# A Nanobody on a Helical Face of an SRPBCC Protein: A Study in Molecular Recognition

## The starting pose

The target is an SRPBCC family protein from an unclassified *Streptomyces*, and the sequence shown may be one domain of it. Proteins of this superfamily typically fold around a deep, largely hydrophobic pocket.

Target sequence: MPDFEFSTHIDAPIERAWSVVSDIGGWPELTPSIDSVESLDTDSVLVGNRFSIKQPKLRQAVWTVTEIREGHSFTWESKSGGITTRGVHALTEENGGVKLTLSVHQSGVLAGIVGVLAGSTTRRYLSLEGNGIKKHSEQAAS

The binder is a nanobody, a single antibody domain that reads its target mainly through three loops, CDR1, CDR2 and CDR3. Residues in both chains are numbered sequentially along the sequences shown.

Starting binder sequence: QVQLVESGGGLVQVGGSLRLSCVVSGSKVRARAMGWYRQAPGKRREMVADIISGRSTFYAGSVKGRFTISRDNAKKTSYLQMNNVKPEDTGVYYCRLLTFNDYWGQGTQVTVSS

The two are predicted to dock like this:
């Protein structure tokens, strides 16, 4: 069971939602919760590819893709200060569209302490990211 | 500050071709997701095509197979190649930068004549 989870419905085809989710380099433009992304290998979501990500009020972190189910989900991990943070971005088809699920699990020697101190920020950033993905996947003329 | 400038609009004969360009300038945004929209007289603005990361493209059904969107990442420029144009393609074409702040160009007129 993840420590933090955000889910939302996206009224768009799964292929479109995946194109938004998997463009990690574009995330600073999707959400105010991400200041910058630098691809350390290639721009693609591929196992072993690394992304350096800076978020407001958080230290810069390197995320490594550990698993991908093409068109549906990817998992990545970041390690810092005795803590491993595992993130999952998952899409599942549901009636009328797609369910986006963003989840975070922290483990390691200091995970309990840091999880308490950073929990509200993590929840807020997941919701901002998820809502940004939803908005851009659904695209409507204004 | 972010500016989007469309160009390449004009008069084109039915069955002809036209290429629209949209340049993003004056910004630290990467402009990785860009789209084209159009508004015909008396109609609502509608999505025509967009491109994500320079490679994932999506089209309205009415233009699929006739229009092609592309992007030059280095120039922060999106192109809309309009082939085999029809009278219903007439309208003002707007470029859109797909970010959380949502930016639009001022539009460029495309008029299809017989």
């Amino acid at each position: 069971m993840p420590d933090f989870e955000f889910s939302t419905h996206i009224d768009a085809p799964i292929e479109r939602a995946w194109s938004v989710v998997s463009d990690i380099g574009g995330w600073p433009e999707l959400t105010p919760s991400i200041d910058s992304v630098e691809s350390l290998d290639t721009d693609s979501v591929l196992v072993g590819n690394r992304f350096s990500i800076k978020q407001p009020k958080l230290r810069q972190a390197v995320w490594t893709v550990t698993e991908i189910r093409e068109g549906h989900s990817f998992t990545w991990e970041s390690k810092s200060g005795g803590i491993t943070t595992r993130g999952v971005h998952a899409l599942t088809e549901e009636n009328g569209g797609v369910k986006l699920t963003l989840s975070v699990h922290q483990s390691g020697v200091l995970a309990g302490i840091v999880g308490v101190l950073a929990g509200s920020t993590t929840r807020r950033y997941l919701s901002l990211e998820g809502n940004g993905i939803k908005k851009h996947s659904e695209q409507a003329a204004s | 500050q972010v500016q989007l400038v469309e160009s390449g609009g004009g008069l084109v004969q039915v069955g002809g071709s036209l290429r629209l360009s949209c340049v993003v300038s004056g910004s630290k945004v990467r402009a990785r997701a860009m789209g084209w929209y159009r508004q015909a007289p008396g109609k609502r603005r509608e999505m025509v095509a967009d491109i994500i990361s320079g490679r994932s493209t999506f089209y309205a059904g009415s233009v699929k197979g006739r229009f092609t969107i592309s992007r030059d990442n280095a120039k922060k420029t999106s192109y809309l190649q309009m082939n085999n144009v029809k009278p219903e393609d007439t309208g003002v074409y707007y470029c859109r930068l797909l970010t959380f702040n949502d930016y639009w160009g001022q539009g460029t007129q495309v008029t299809v004549s017989s």

Both the structures and the shifts in binding described here are a computational model's predictions; none of them was observed in an experiment.

In the modelled complex, the nanobody sits across three stretches of the target: a helix bearing Glu15, Arg16, Ser19 and Val20; a second segment running from Asp23 through Glu29 to Pro32; and the C-terminal stretch from Lys135 to Ala141. CDR2 faces the first helix. Its Asp50 forms a salt bridge with target Arg16, Ile52 rests against Val20, and Phe58 covers Arg16 and Ser19. In CDR1, Arg32 forms a salt bridge with target Asp23, while the backbone of Arg30, Ala31 and Arg32 hydrogen-bonds to Glu29. CDR3 reaches the remaining surface: Phe100 pairs backbone to backbone with Glu29 and lies along Leu30, Thr31 and Pro32, and the backbone of Leu98 and Thr99 hydrogen-bonds to His136.

Each trial below changed one or more residues of the best design so far, called the parent.

## CDR2 and CDR1 along the Arg16–Asp23 edge

The first trial changed two CDR2 residues. With Gly54Asn/Phe58Trp, the binder appears to bind the target much more tightly. Gly54 had made no lasting contact, and Asn54 came only lightly up against target Asp23. Phe58 had covered Arg16 and Ser19; Trp58 lay on Glu15 and Arg16 instead, and neighboring Ile52 also reached Arg16. The larger aromatic surface and the new polar side chain could each have contributed, but the pair was tested together. Both mutations were carried into the parent.

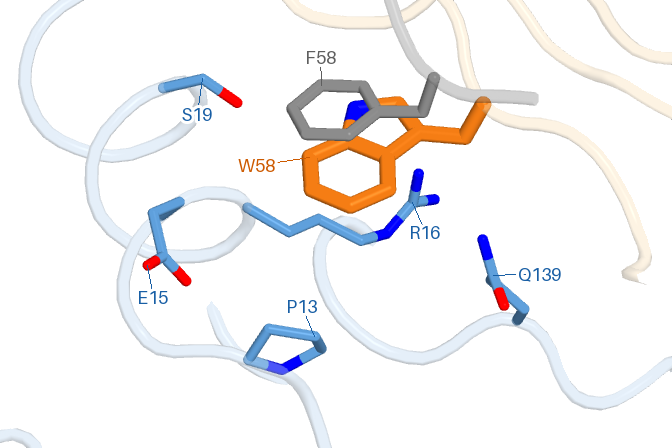
Phe58Trp in close-up, with the old side chain in gray, the new one in orange and target residues, including Glu15, Arg16 and Ser19, in blue. The close-ups each come from a single predicted structure, whose polar contacts are dashed; the discussion ignores those that don't recur across predictions.

The second trial combined two CDR1 mutations with one in CDR2. In silico, Arg32Gly/Ala33Ile/Ile52Leu should raise affinity for the target. Arg32 had held a salt bridge with Asp23 and lain against Gly26; Gly32 kept only slight contact with Glu29. Ile33 now rested on target His136, which Ala33 had hardly reached, and Leu52 covered Ser19 and Val20 where Ile52 had touched Arg16. Nearby, Asp50 added a hydrogen bond to Gln139, Ser53 one to Asp23, and the Arg30 side chain a salt bridge with Glu29. The added nonpolar contact may have outweighed the lost charge pair, though no single mutation can be credited. All three joined the parent.

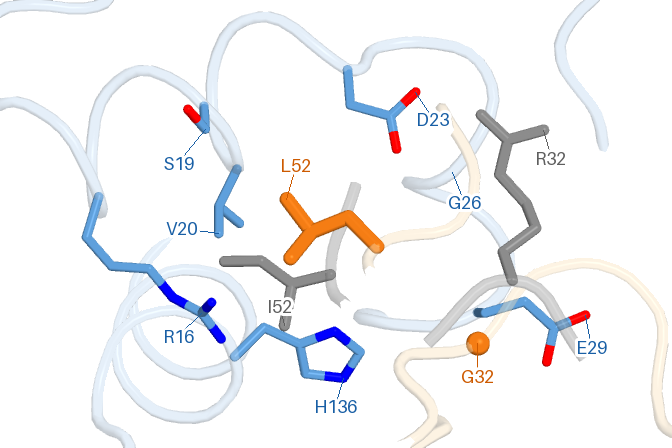
Arg32Gly and Ile52Leu in close-up, with target residues including Ser19, Val20, Asp23 and Glu29.

The third trial touched three polar or small positions. Gly32His/Asp50Tyr/Ser56Leu is predicted to be strongly unfavorable for binding. In the parent, Asp50 held its salt bridge with Arg16 and its hydrogen bond to Gln139, while Gly32 and Ser56 made only slight contact with Glu29 and Ser19. For the triple mutant the model could not place the new side chains reliably, so no new contacts can be described. Loss of the acidic group opposite Arg16 is one plausible cause, but this trial alone cannot separate it from the other two changes. The parent was unchanged.

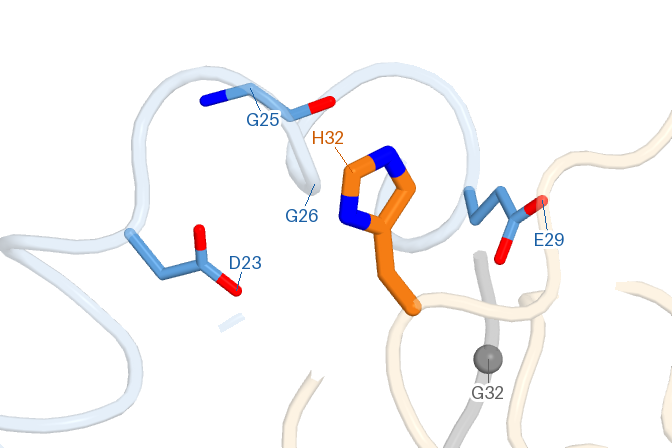
Gly32His in close-up, with target residues Asp23, Gly25, Gly26 and Glu29.

The fourth trial made one of those mutations by itself. Under Asp50Tyr, binding to the target is predicted to be much worse. Once again the model gave no dependable placement for Tyr50, whereas the parent's Asp50 paired with Arg16 and hydrogen-bonded to Gln139. Tyrosine carries no negative charge to offset the arginine, which probably explains much of the loss. Asp50Tyr is therefore damaging enough by itself to account for a result like that of the previous trial, although the parts played there by His32 and Leu56 remain open. Asp50 stayed in the parent.

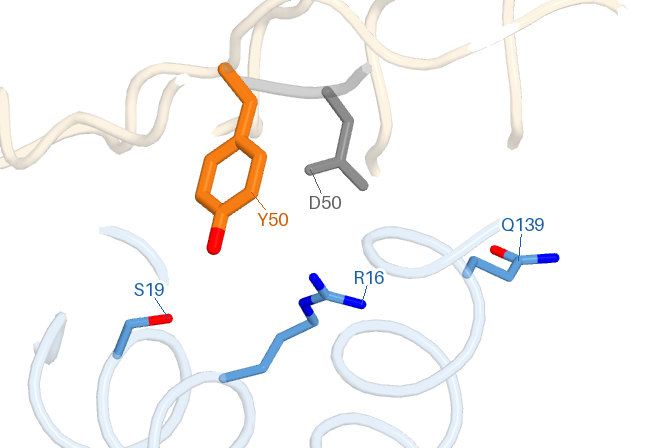
Asp50Tyr in close-up, with target residues Arg16, Ser19 and Gln139.

The fifth trial altered two neighboring CDR2 residues that face Asp23. With Ser53Lys/Asn54Tyr, the binder appears to bind the target less tightly. Ser53 had hydrogen-bonded to Asp23; Lys53 formed a salt bridge with Glu29 instead. Asn54 had rested on Asp23, and Tyr54 covered both Asp23 and Gly25. On paper these contacts look at least as rich as the old ones, so they do not explain the decline. The two mutations were not separated, and neither was kept.

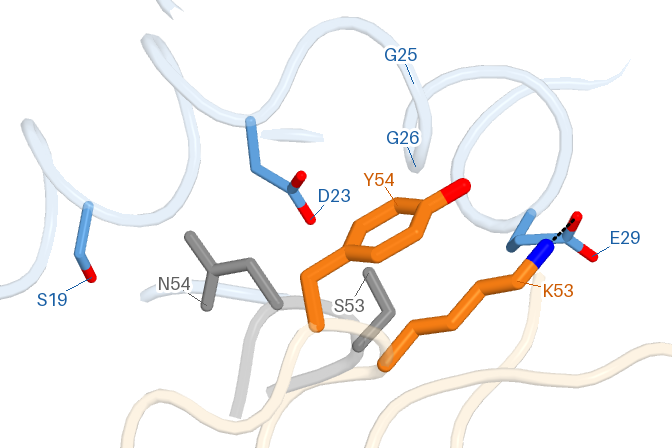
Ser53Lys and Asn54Tyr in close-up, with target residues including Asp23, Gly25 and Glu29.

## CDR3 against the Glu29–Pro32 segment

The sixth trial turned to the CDR3 residue that lies along Glu29 to Pro32. In silico, Phe100Leu should raise affinity for the target. In the parent, the Phe100 side chain touched mainly Pro32; Leu100 spread over Glu29, Leu30, Thr31 and Pro32. The backbone pairing with Glu29 was retained, while the salt bridge between binder Arg30 and Glu29 disappeared. A smaller, flexible nonpolar side chain may suit this surface better than a flat ring. Since this was a single mutation, the predicted gain belongs to it, and Leu100 entered the parent.

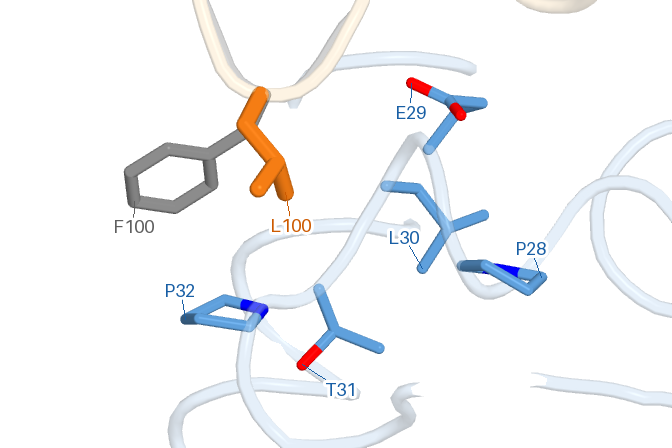
Phe100Leu in close-up, with target residues Pro28, Glu29, Leu30, Thr31 and Pro32.

The seventh trial paired a change at that position with another at Asp50. Asp50Asn/Leu100Lys is predicted to be strongly unfavorable for binding. Asp50 had bridged to Arg16 and hydrogen-bonded to Gln139; Asn50 kept only slight contact with Gln139. Lys100 hydrogen-bonded to the backbone of Pro28 and preserved the backbone pairing with Glu29, but it no longer covered Leu30, Thr31 or Pro32. Framework residues Tyr37 and Met47 also drew away from Gln139. Asparagine resembles aspartate in size but lacks its charge, so the lost salt bridge is a likely contributor, with the lost nonpolar contact at position 100 another candidate. The parent kept Asp50 and Leu100.

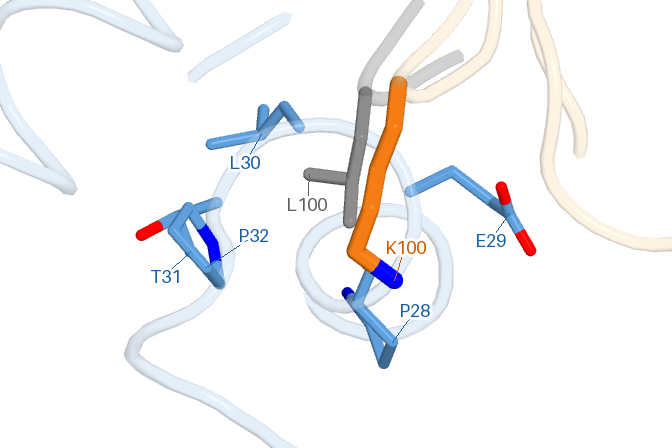
Leu100Lys in close-up, with target residues Pro28, Glu29, Leu30, Thr31 and Pro32.

The eighth trial spread three mutations over all three loops. Under Gly32Ser/Ser56Thr/Leu100Tyr, binding to the target is predicted to be worse. Ser32 and Thr56 made the same slight contacts with Glu29 and Ser19 as the residues they replaced. The visible difference lay at position 100: Tyr100 kept the backbone pairing with Glu29 and added a backbone hydrogen bond to Lys135, but its side chain gave up the cover over Glu29 to Pro32. That loss of nonpolar contact may underlie the decline, although the three changes were not tested apart. None was carried forward.

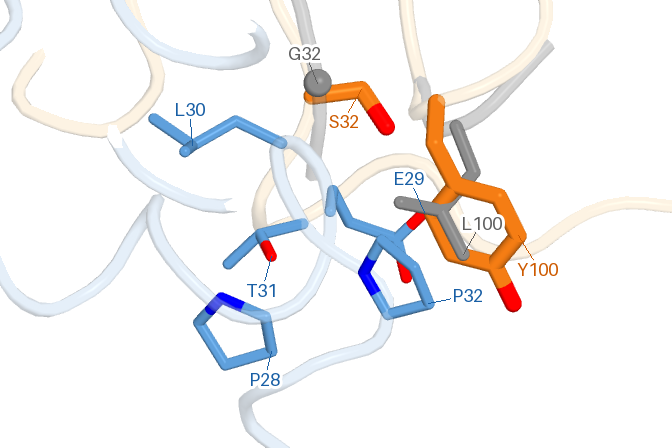
Gly32Ser and Leu100Tyr in close-up, with target residues including Glu29, Leu30, Thr31 and Pro32.

## The aromatic position of CDR2 and its neighbors

The ninth trial returned to position 58. With Trp58Phe, the binder appears to bind the target about as tightly as before. Trp58 lay on Glu15, Arg16 and Ser19; Phe58 gave up Glu15 but kept the other two. Either aromatic ring seems able to cover Arg16 and Ser19. This also bears on the first trial, where Phe58Trp arrived together with Gly54Asn: in the present parent, at least, the larger ring offers no clear advantage. The parent retained Trp58.

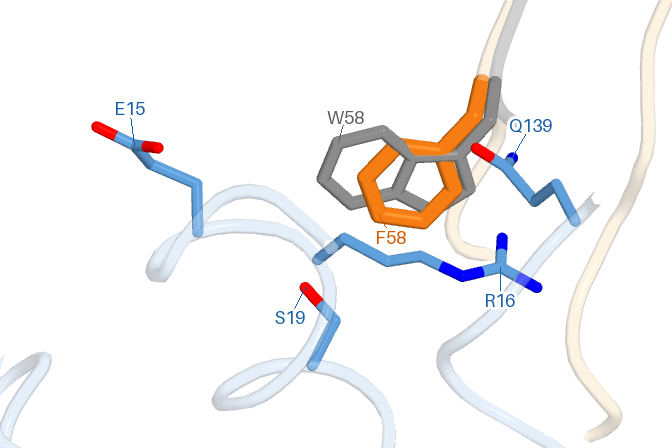
Trp58Phe in close-up, with target residues Glu15, Arg16, Ser19 and Gln139.

The tenth trial restored three residues of the starting design. In silico, Leu52Ile/Asn54Gly/Leu100Phe should greatly lower affinity for the target. Ile52 still covered Ser19 and Val20 and also reached Asp23, whereas Gly54 lost the contact Asn54 had made with Asp23. Phe100 touched everything Leu100 had, and Pro28 besides. Tyr37, however, let go of Gln139 and Ala141. The contacts at positions 52 and 100 offer no explanation, and the loss at 54 can only be suspected. The parent stood.

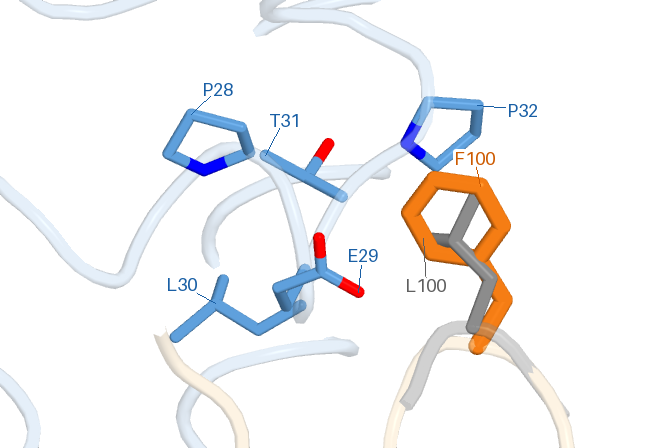
Leu100Phe in close-up, with target residues Pro28, Glu29, Leu30, Thr31 and Pro32.

The eleventh trial mutated one residue in each loop. Val29Thr/Trp58Tyr/Leu98Ile is predicted to be unfavorable for binding. Val29 had rested on Glu29, and Thr29 made no lasting contact. Tyr58 left Glu15, Arg16 and Ser19 for Ala140, while Ile98 exchanged Lys135 for Gln139 and kept His136. Framework residues Tyr37 and Arg45 lost their contact with Ala141. The more polar Tyr58 abandoning the first helix may have mattered, but the three mutations cannot be told apart. None was adopted.

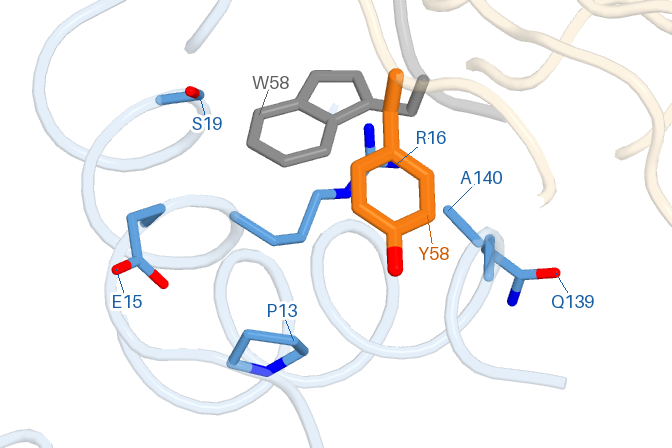
Trp58Tyr in close-up, with target residues including Glu15, Arg16, Ser19 and Ala140.

## CDR1 beside Glu29, and the outer positions

The twelfth trial changed position 29 alone. Under Val29Arg, binding to the target is predicted to be essentially unaffected. Val29 had rested against target Glu29, and Arg29 made only slight contact with it. Despite its positive charge, the arginine formed no salt bridge with that acid, which may be why it brought no gain. Val29 remained.

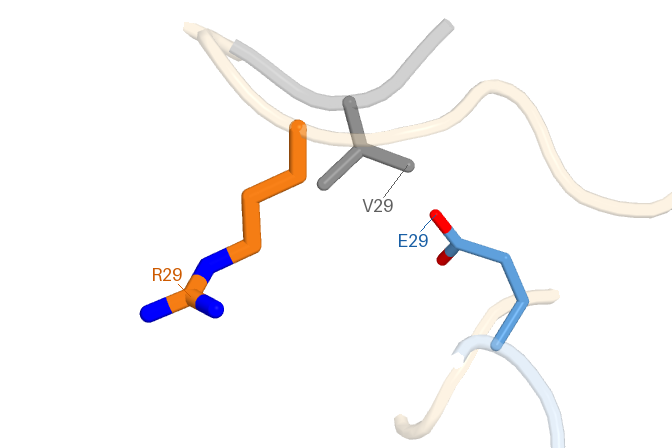
Val29Arg in close-up, with target residue Glu29.

The thirteenth trial enlarged the neighboring residue. With Ala31His, the binder appears to bind the target about as tightly as the parent. Ala31 touched only Glu29; His31 also covered Gly25 and Gly26 and hydrogen-bonded to Asp23. Elsewhere, Leu52 shifted from Ser19 and Val20 to Arg16, and Asn54 exchanged Asp23 for a hydrogen bond to Ser19. The new contacts may simply have been offset by these losses. Ala31 was retained.

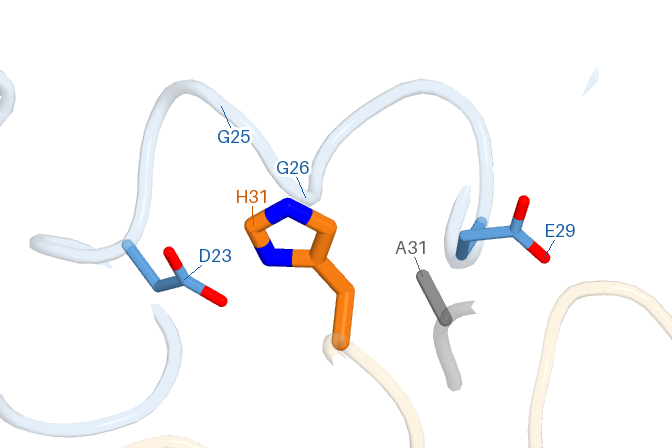
Ala31His in close-up, with target residues Asp23, Gly25, Gly26 and Glu29.

The fourteenth trial joined one CDR1 mutation to two in CDR3. In silico, Gly32Tyr/Arg96Gly/Thr99Tyr should greatly lower affinity for the target. In the parent, Thr99 rested on Glu29 and its backbone hydrogen-bonded to His136, while Arg96 lay near Lys135, a residue of like charge. The model could not settle any of the three new residues, so there are no replacement contacts to compare. Two bulky tyrosines may have crowded the interface, but nothing here isolates a cause. The parent was unchanged.

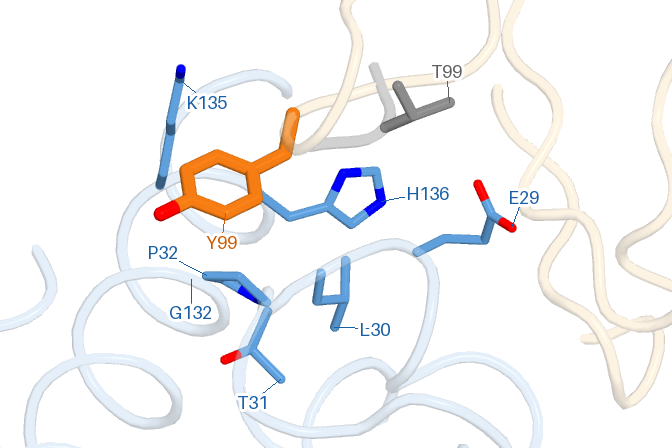
Thr99Tyr in close-up, with target residues including Glu29, Lys135 and His136.

The fifteenth trial changed a residue at the margin of CDR2. Ser56Arg is predicted to be neutral for binding. Ser56 had only slight contact with Ser19, and Arg56 hydrogen-bonded to it. A single added hydrogen bond at an exposed margin may be worth little. Ser56 stayed.

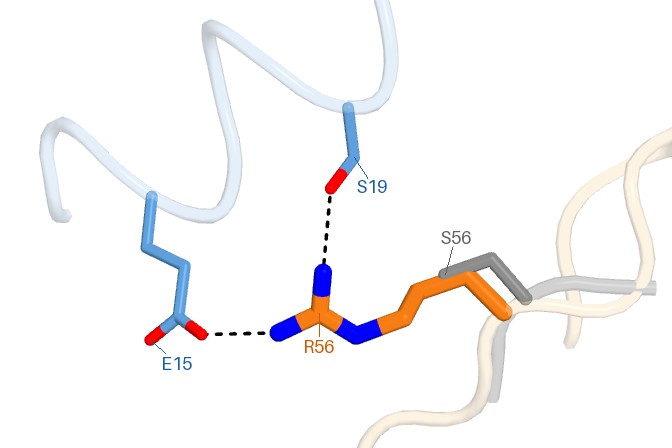
Ser56Arg in close-up, with target residues Glu15 and Ser19.

The best design overall was thus the parent established by Phe100Leu. It differs from the start by Arg32Gly, Ala33Ile, Ile52Leu, Gly54Asn, Phe58Trp and Phe100Leu, and is predicted to bind far better than the starting design.

Final binder sequence: QVQLVESGGGLVQVGGSLRLSCVVSGSKVRAGIMGWYRQAPGKRREMVADILSNRSTWYAGSVKGRFTISRDNAKKTSYLQMNNVKPEDTGVYYCRLLTLNDYWGQGTQVTVSS

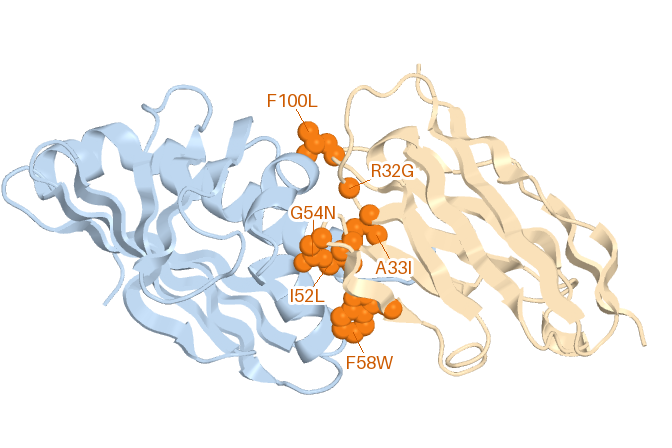
The whole final complex, with the target in pale blue, the binder in pale orange and the side chains that differ from the start as orange spheres.

## What this target wants from a binder

The predictions favor an acidic residue at position 50, facing target Arg16. Asp50Tyr was strongly unfavorable by itself, and Asp50Asn belonged to a pair that fared just as badly. Position 100 favors leucine, whose nonpolar side chain lies along Glu29 to Pro32. It improved on phenylalanine when tested alone, while lysine, tyrosine and a return to phenylalanine all appeared in combinations that did worse.

Position 58 wants an aromatic ring over Arg16 and Ser19. Tryptophan and phenylalanine were equivalent, and tyrosine is doubtful, having been tried only in a losing trio. Leu52 and Ile33 supply nonpolar contact with Ser19, Val20 and His136, and Ser53 and Asn54 meet Asp23. These choices are favored more tentatively, because their mutations were always tested in company.

Positions 29, 31 and 56 appear tolerant: arginine, histidine and arginine, respectively, changed little. Gly32 did well without the original arginine's salt bridge, but its larger replacements were never tested alone. The predictions advise against removing the charge at position 50, placing a charged or polar side chain at position 100, or judging a mutation by its count of new contacts, since several richer-looking interfaces were predicted to bind no better, or worse.